The target was a bacterial DUF6922 domain-containing protein, possibly a single domain of it. Its site was mostly helical, combining nonpolar and aromatic side chains with several charged ones. The binder was an 85-residue minibinder.

Target sequence: MDTTNKHDIEKIKPLFWEYDWESVQKKMTSYFVIARVLEFGTPEQFATLVAVIGETPVQDFLATRSADRLLSRRSLNYWRLYYEITTTTSESGL

Starting binder: MEVRISAEEIDELIEYFEDQAREARRKSSRSDLELYEQMFRKGREALERLYERVRDEGNRERLRELLAYLDRFIAAVEEIIRRRR

Folding the sequences together gives this model.
């Protein structure tokens, strides 16, 4: 079984400098980790996250009210555009 | 069908893409530029679909300008990548 991402996931470690990295690694699908990568990550760090956890957890996060709290408004707008997310938390979505 | 988006939300999208374009220009291993290009292309496709569903003419004009900007940026990145093969 190939979880090929242990090398790769170290690329996002700098985004979590103030946290225990081993604890972060145990929670890679958490909204906290996803939000940090979407808000502050480079395209390489984003691609690395997606290679590890897939795109579905990211899309699910963006569809929740948690994304409203955890992302700046401009990042939220961009990533919802990027994945074409229509949310129940958006009064403009149809 | 119709999608509503505020002028403020469009302005925020413009700022986001401009910031990402500036970051791309500062970095730039070829592999980084390829990732920026892929992301901008997907973003552009999504933006074009949004544009088709927005009815407010002022907002459509702003989106049209952003689409043109993205086209120019993507073309510039493609040229840089081609030169760095």
């Amino acid at each position: 079984m190939d979880t090929t991402n242990k090398h790769d996931i170290e690329k996002i470690k700098p985004l979590f400098w103030e946290y225990d990295w081993e604890s972060v690694q145990k929670k890679m699908t958490s909204y906290f980790v996803i939000a940090r990568v979407l808000e502050f990550g480079t395209p390489e760090q984003f691609a690395t996250l997606v290679a590890v956890i897939g795109e579905t957890p990211v899309q699910d996060f963006l569809a929740t009210r948690s994304a409203d709290r955890l992302l700046s408004r401009r990042s939220l707008n961009y990533w919802r555009l990027y994945y074409e997310i229509t949310t129940t938390t958006s009064e403009s979505g149809l | 069908m119709e999608v509503r988006i505020s002028a403020e939300e469009i302005d925020e999208l413009i700022e986001y893409f401009e910031d990402q374009a500036r970051e791309a220009r500062r970095k730039s291993s070829r592999s980084d530029l390829e990732l920026y290009e892929q992301m901008f292309r997907k973003g552009r496709e999504a933006l074009e679909r949004l544009y088709e569903r927005v009815r407010d003419e002022g907002n459509r004009e702003r989106l049209r300008e952003l689409l043109a900007y993205l086209d120019r940026f993507i073309a510039a990145v493609e040229e840089i990548i081609r030169r760095r093969r």

The binder's first helix lay along the target's Arg73, Arg74, Asn77, Tyr78 and Leu81. Its second helix ran from the target's Pro43 and Glu44 across to Leu81, Tyr82 and Glu84. All structures and binding outcomes here were computed, and none was measured. The starting binder served as the first lead.

## Design 1: F17L and D32A

The predicted interaction between the target and the F17L/D32A variant suffered badly. In the first helix, Phe17 had rested against the target's Tyr78 and Leu81, but the smaller leucine reached only Tyr78. In the second, Ala32 replaced an acid close to the target's Glu44. The lost nonpolar contact was a plausible cause, though this pair alone could not separate the mutations. Neither was kept.

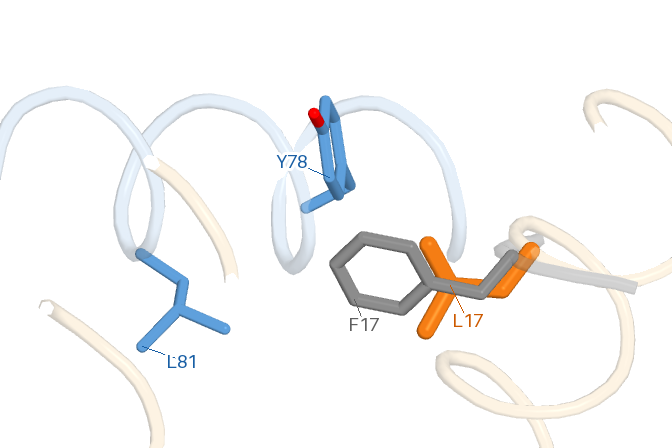
F17L with the target's Tyr78 and Leu81, showing the old side chain in gray, the new one in orange and target residues in blue. Throughout, dashed lines are the polar contacts of just the one model drawn; the text follows the consensus of the predictions, so the two can differ.

## Design 2: L13I

Variant L13I gave a large loss in predicted affinity. Leu13, in the first helix, had touched the target's Asn77, Tyr78 and Leu81, whereas isoleucine missed Tyr78. The two side chains are equal in size, so branching nearer the backbone probably gave a poorer fit. Leucine stayed.

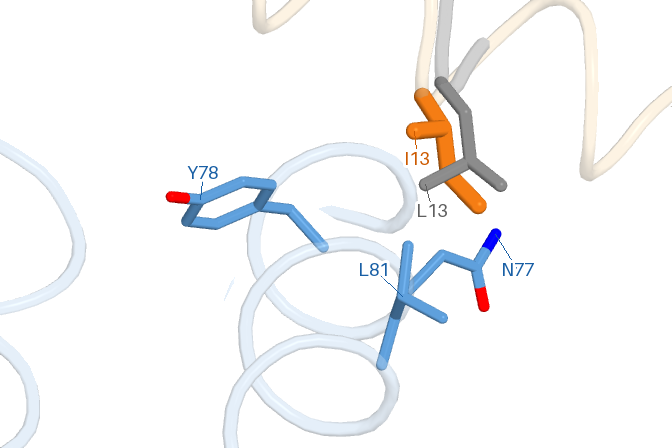
L13I with the target's Asn77, Tyr78 and Leu81.

## Design 3: E12D

With E12D engineered into the binder, the target was predicted to find it an essentially unchanged partner. Like the original glutamate, Asp12 formed a salt bridge with the target's Arg73 and a hydrogen bond to Asn77, while its close packing shifted from Arg73 to Arg74. Either acid apparently suited this basic patch. The current lead stood.

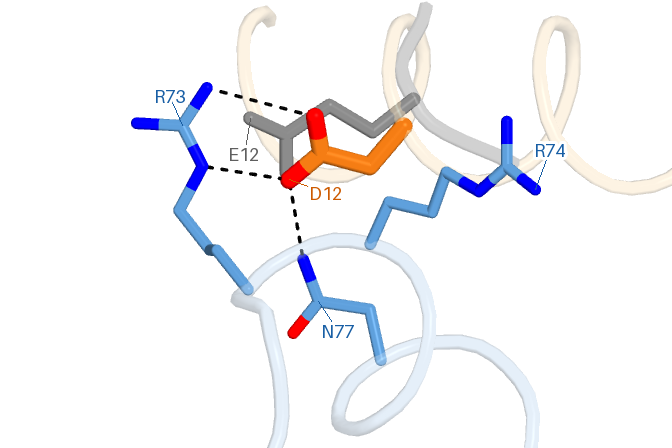
E12D with the target's Arg73, Arg74 and Asn77.

## Design 4: S6Q and Y16S

The binder was modified through S6Q and Y16S, and its computed affinity held steady. Loop position 6 made no lasting target contact with either residue. Ser16 kept the tyrosine's contact with the target's Tyr78 but lost Arg74. The binder's Leu13 also lost Tyr78, while its Gln20 came to lie against that ring and hydrogen bond to it, perhaps compensating. Neither mutation was carried forward.

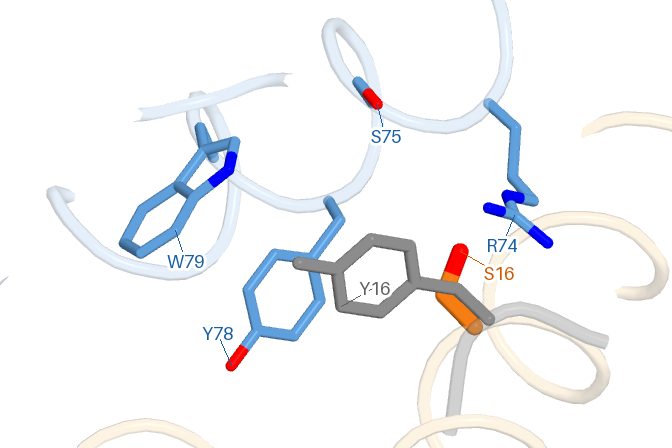
Y16S with the target's Arg74, Ser75, Tyr78 and Trp79.

## Design 5: R49K

The modelled interaction with the R49K variant suffered severely. In the second helix, both Arg49 and its lysine replacement lay against the target's Glu84 and formed a salt bridge with it. The contacts therefore did not explain the drop, though evidently a positive charge was not enough. Arginine was retained.

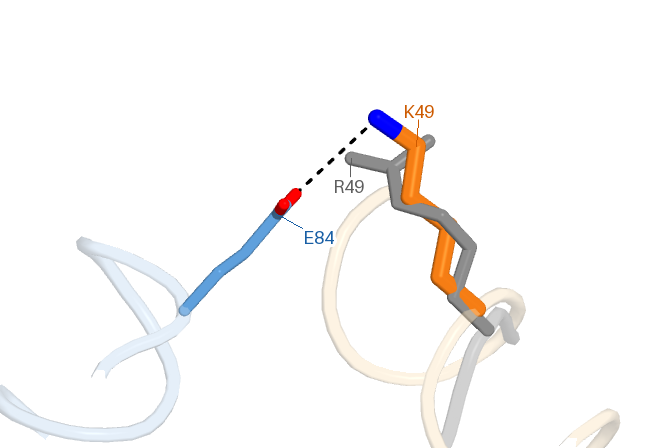
R49K with the target's Glu84.

## Design 6: M39W

Variant M39W showed a steep loss of predicted affinity. Met39, in the second helix, had nestled among the target's Pro43, Phe46 and Trp79. With tryptophan, the binder could not be placed reliably, so the new contacts were unknown. A rigid double ring may have been too bulky for a space that suited flexible methionine. The mutation was dropped.

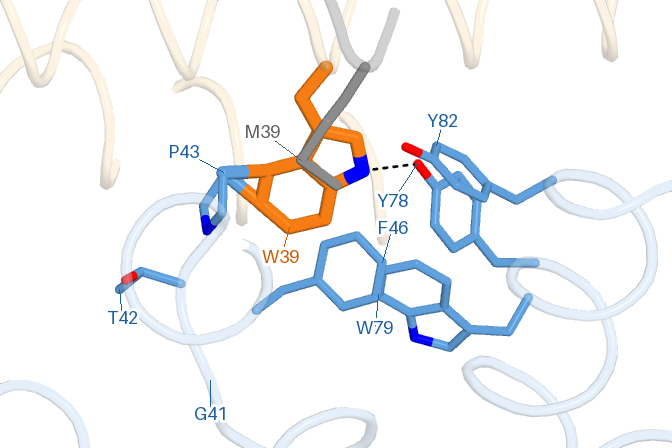
M39W with the target's Gly41, Thr42, Pro43, Phe46, Tyr78, Trp79 and Tyr82.

## Design 7: A46V

Once A46V was introduced, the binder was predicted to be a far looser partner. Its Ala46 had sat against the target's Leu81 and Glu84, and the valine variant yielded no trustworthy bound arrangement. Valine's extra methyl groups may have crowded a close approach between the helices. The current lead kept alanine.

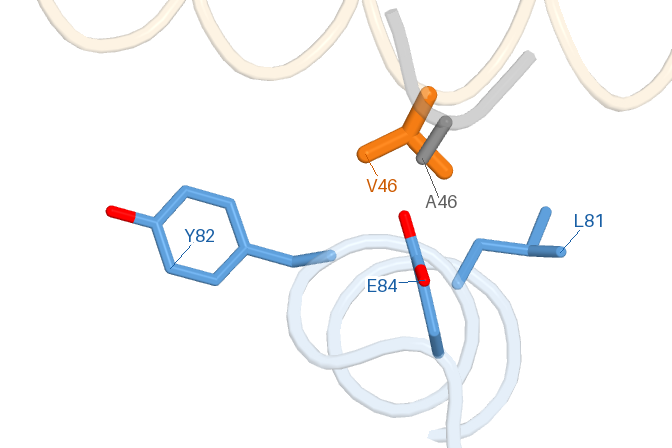
A46V with the target's Leu81, Tyr82 and Glu84.

## Design 8: D32A

The binder was changed through D32A alone, and its predicted affinity rose. Asp32 had held a negative charge near the target's Glu44, whereas alanine only grazed that residue. Relief of repulsion was the likely benefit. This result also pointed to F17L as the source of the loss in design 1. The D32A variant became the current lead.

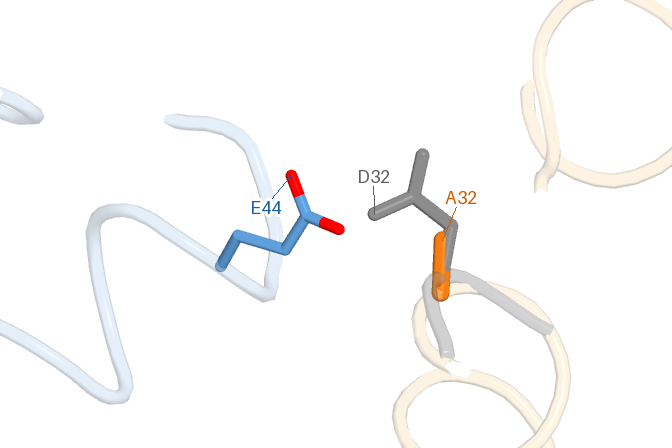
D32A with the target's Glu44.

## Design 9: E9R and L35A

The computed interaction with the E9R/L35A variant was largely unaffected. In the first helix, Glu9 had only brushed the target's Asn77, and arginine instead reached the target's Leu94. In the second, Ala35 preserved leucine's contacts with the target's Pro43 and Glu44, while the binder's Met39 gained contact with Tyr78. A long side chain seemed unnecessary at position 35, although the two effects could have offset each other. The current lead was unchanged.

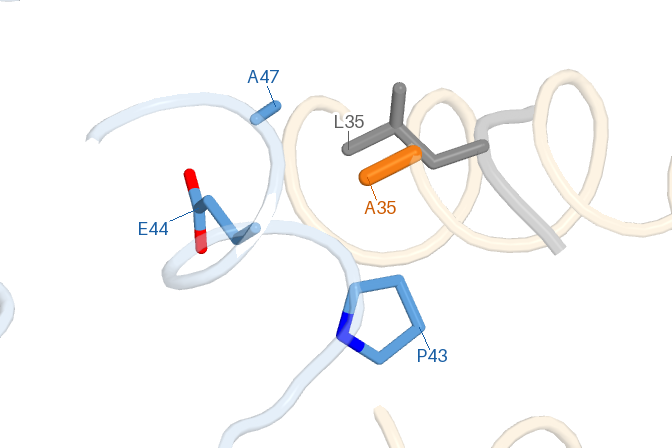
L35A with the target's Pro43, Glu44 and Ala47.

## Design 10: A46G

Variant A46G brought a large loss in modelled affinity. Without alanine's methyl group, position 46 scarcely reached the target's Leu81 and Glu84. The binder's Met39 gained packing and a backbone hydrogen bond with the target's Tyr78, but these did not make up the difference. Glycine probably left a gap and may also have destabilized the helix. Together with A46V, this suggested a narrow size requirement, and alanine stayed.

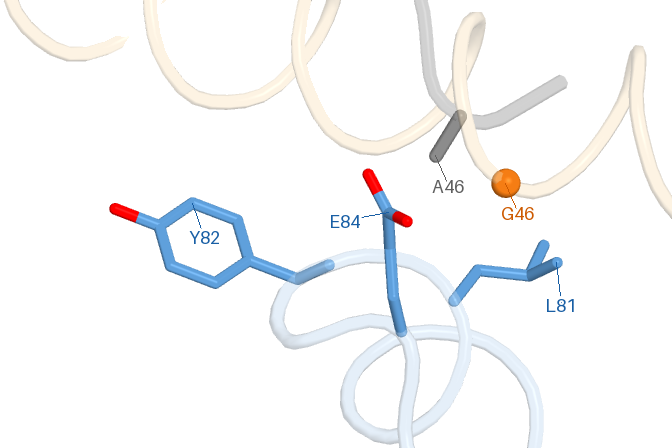
A46G with the target's Leu81, Tyr82 and Glu84.

## Design 11: E9F

With E9F built in, the binder was expected to be much the same partner for the target. Phenylalanine settled against the target's Asn77, which glutamate had hardly reached, while the binder's Leu13 lost contact with Tyr78. As in design 9, a new contact from position 9 came with no clear benefit, suggesting a tolerant edge of the interface. The mutation was not adopted.

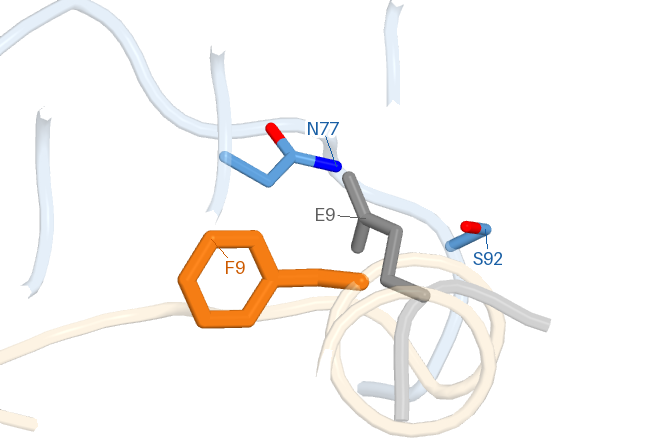
E9F with the target's Asn77 and Ser92.

## Design 12: L13I and R85Q

The binder was altered through L13I and R85Q, and its predicted affinity fell. Ile13 again kept the target's Asn77 and Leu81 but missed Tyr78, and the binder's Phe17 lost contact with Leu81. Position 85, at the binder's end, had no stable target contact before or after. Given design 2, isoleucine was the likelier cause. Both mutations were discarded.

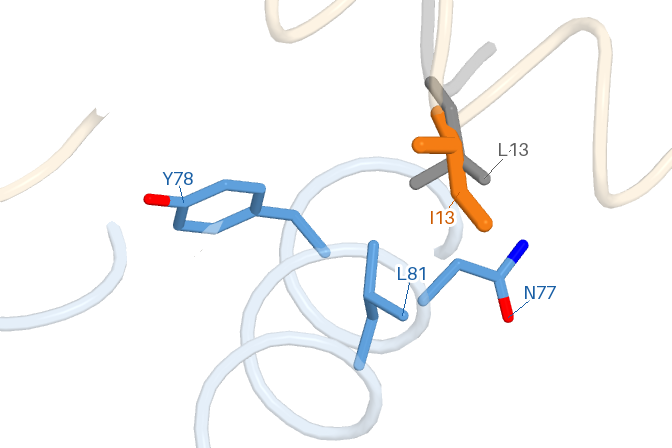
L13I with the target's Asn77, Tyr78 and Leu81.

## Design 13: E12W and G43Y

The predicted interaction with the E12W/G43Y variant suffered greatly. Trp12 still lay against the target's Arg73 and Arg74 but gave up the salt bridge to Arg73 and the hydrogen bond to Asn77. In the second helix, Gly43 had only skimmed the target's Leu81 and Tyr82, whereas tyrosine pressed against both and against Tyr78. Meanwhile, the binder's Leu13 lost Tyr78 and its Phe17 lost Leu81. Missing polar bonds, crowding or both could have been responsible, and neither mutation was kept.

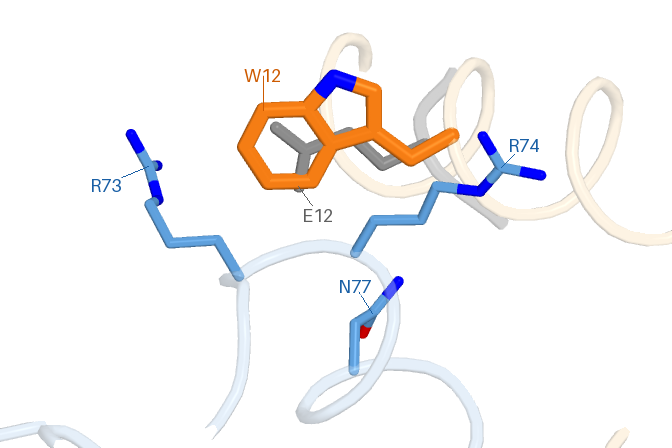
E12W with the target's Arg73, Arg74 and Asn77.

## Design 14: R49M

Variant R49M produced a sharp loss in computed affinity. Arg49 had formed a salt bridge with the target's Glu84, and with methionine the complex could not be modelled with confidence. A nonpolar side chain offers little to a carboxylate, which may have contributed, though lysine had also fared poorly despite its charge. Arginine remained.

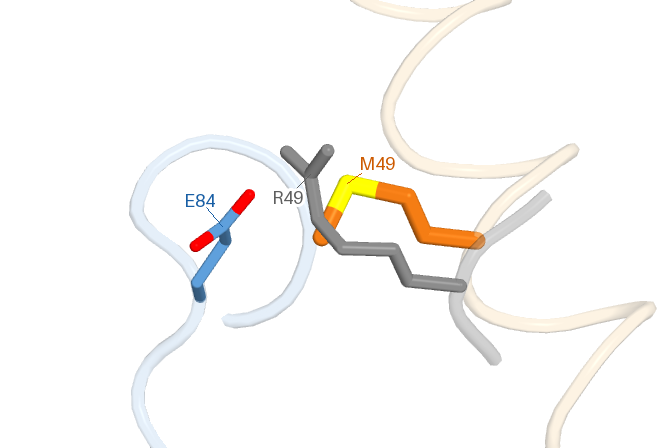
R49M with the target's Glu84.

## Design 15: E8R and Y36F

With E8R and Y36F engineered in, the target was predicted to find the binder a comparable partner. In the first helix, Arg8 replaced a salt bridge to the target's Arg73 with a nearby like charge, at no evident net cost. In the second, Phe36 leaned on the target's Pro43 as tyrosine had, suggesting that the hydroxyl was dispensable. Neither mutation entered the current lead.

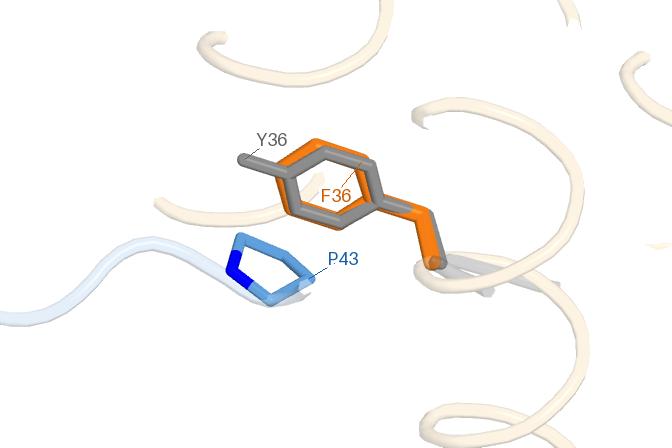
Y36F with the target's Pro43.

## Design 16: L35A and G43S

The binder was modified through L35A and G43S, and its modelled affinity rose. Ala35 maintained contact with the target's Pro43 and Glu44, and the binder's Met39 again gained Tyr78. Where the binder's Gly43 had lightly touched Leu81 and Tyr82, serine formed a hydrogen bond to the target's Tyr78. Since L35A had brought no gain alongside E9R, this small polar addition was a plausible explanation, but G43S was never tested alone. Both mutations joined D32A in the current lead.

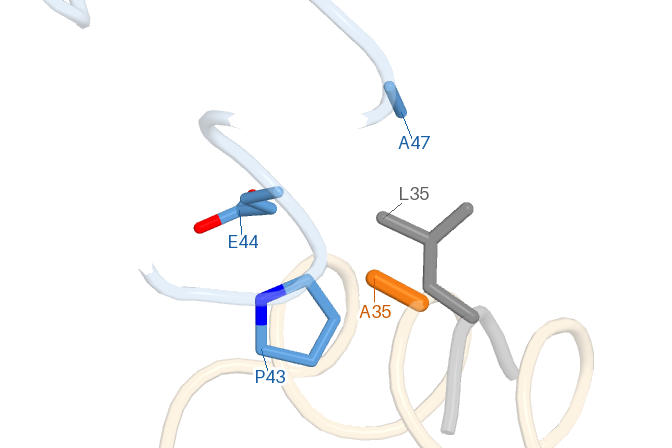
L35A with the target's Pro43, Glu44 and Ala47.

## Design 17: R49N

The predicted interaction with the R49N variant was essentially unaffected. Asn49 replaced arginine's salt bridge to the target's Glu84 with a hydrogen bond, so a positive charge was not required in this background. Hydrogen bond geometry might have distinguished arginine and asparagine from lysine and methionine, although the latter two were tested on earlier leads. The current lead kept arginine.

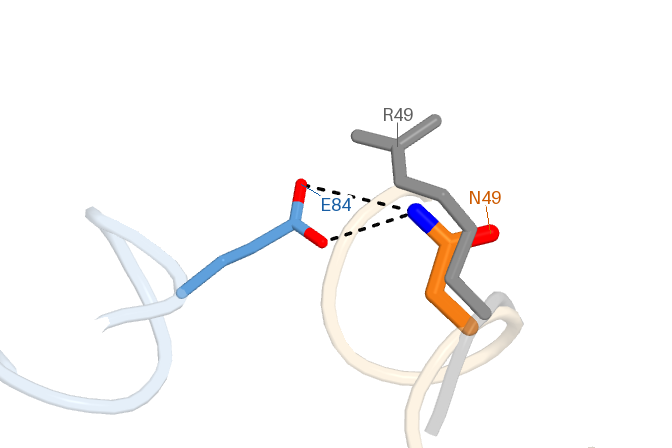
R49N with the target's Glu84.

## The final binder

Design 16, carrying D32A, L35A and G43S, was the best overall. Its predicted binding was far better than the starting binder's, and its interface was modelled with confidence.

Final sequence: MEVRISAEEIDELIEYFEDQAREARRKSSRSALEAYEQMFRKSREALERLYERVRDEGNRERLRELLAYLDRFIAAVEEIIRRRR

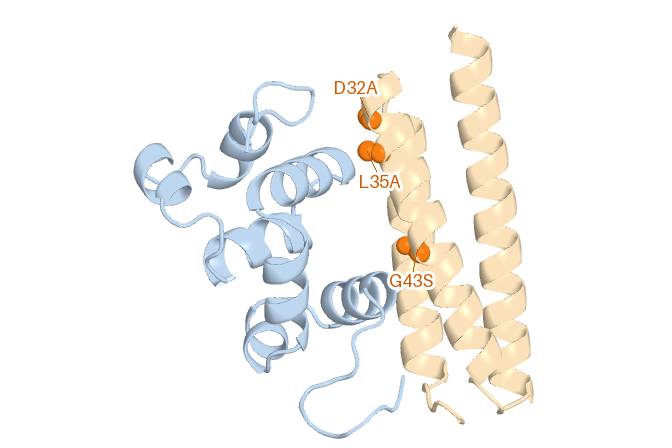
The final complex, with the target in pale blue, the binder in pale orange and side chains that differ from the start as orange spheres.

## What the predictions favored

The predictions favored a closely fitted nonpolar center around the target's Tyr78 and Leu81, supplied by the binder's Leu13 and Phe17, with the untested Leu47 and Leu50 also contacting Leu81. Binder position 39 preferred methionine to tryptophan, and position 46 preferred alanine to both glycine and valine. Serine at binder position 43, hydrogen bonded to Tyr78, was favored in combination with Ala35.

Around this center, the favored binder offered either acid at position 12 to the target's Arg73 and Asn77, and neutral alanine at position 32 near Glu44. Opposite the target's Glu84, position 49 accepted arginine or asparagine. Positions 8, 9, 16 and 36 appeared more forgiving, though mostly in paired mutations.

The predictions argued against an acid at binder position 32, isoleucine at 13, leucine at 17, lysine or methionine at 49, and large aromatics introduced together at 12 and 43.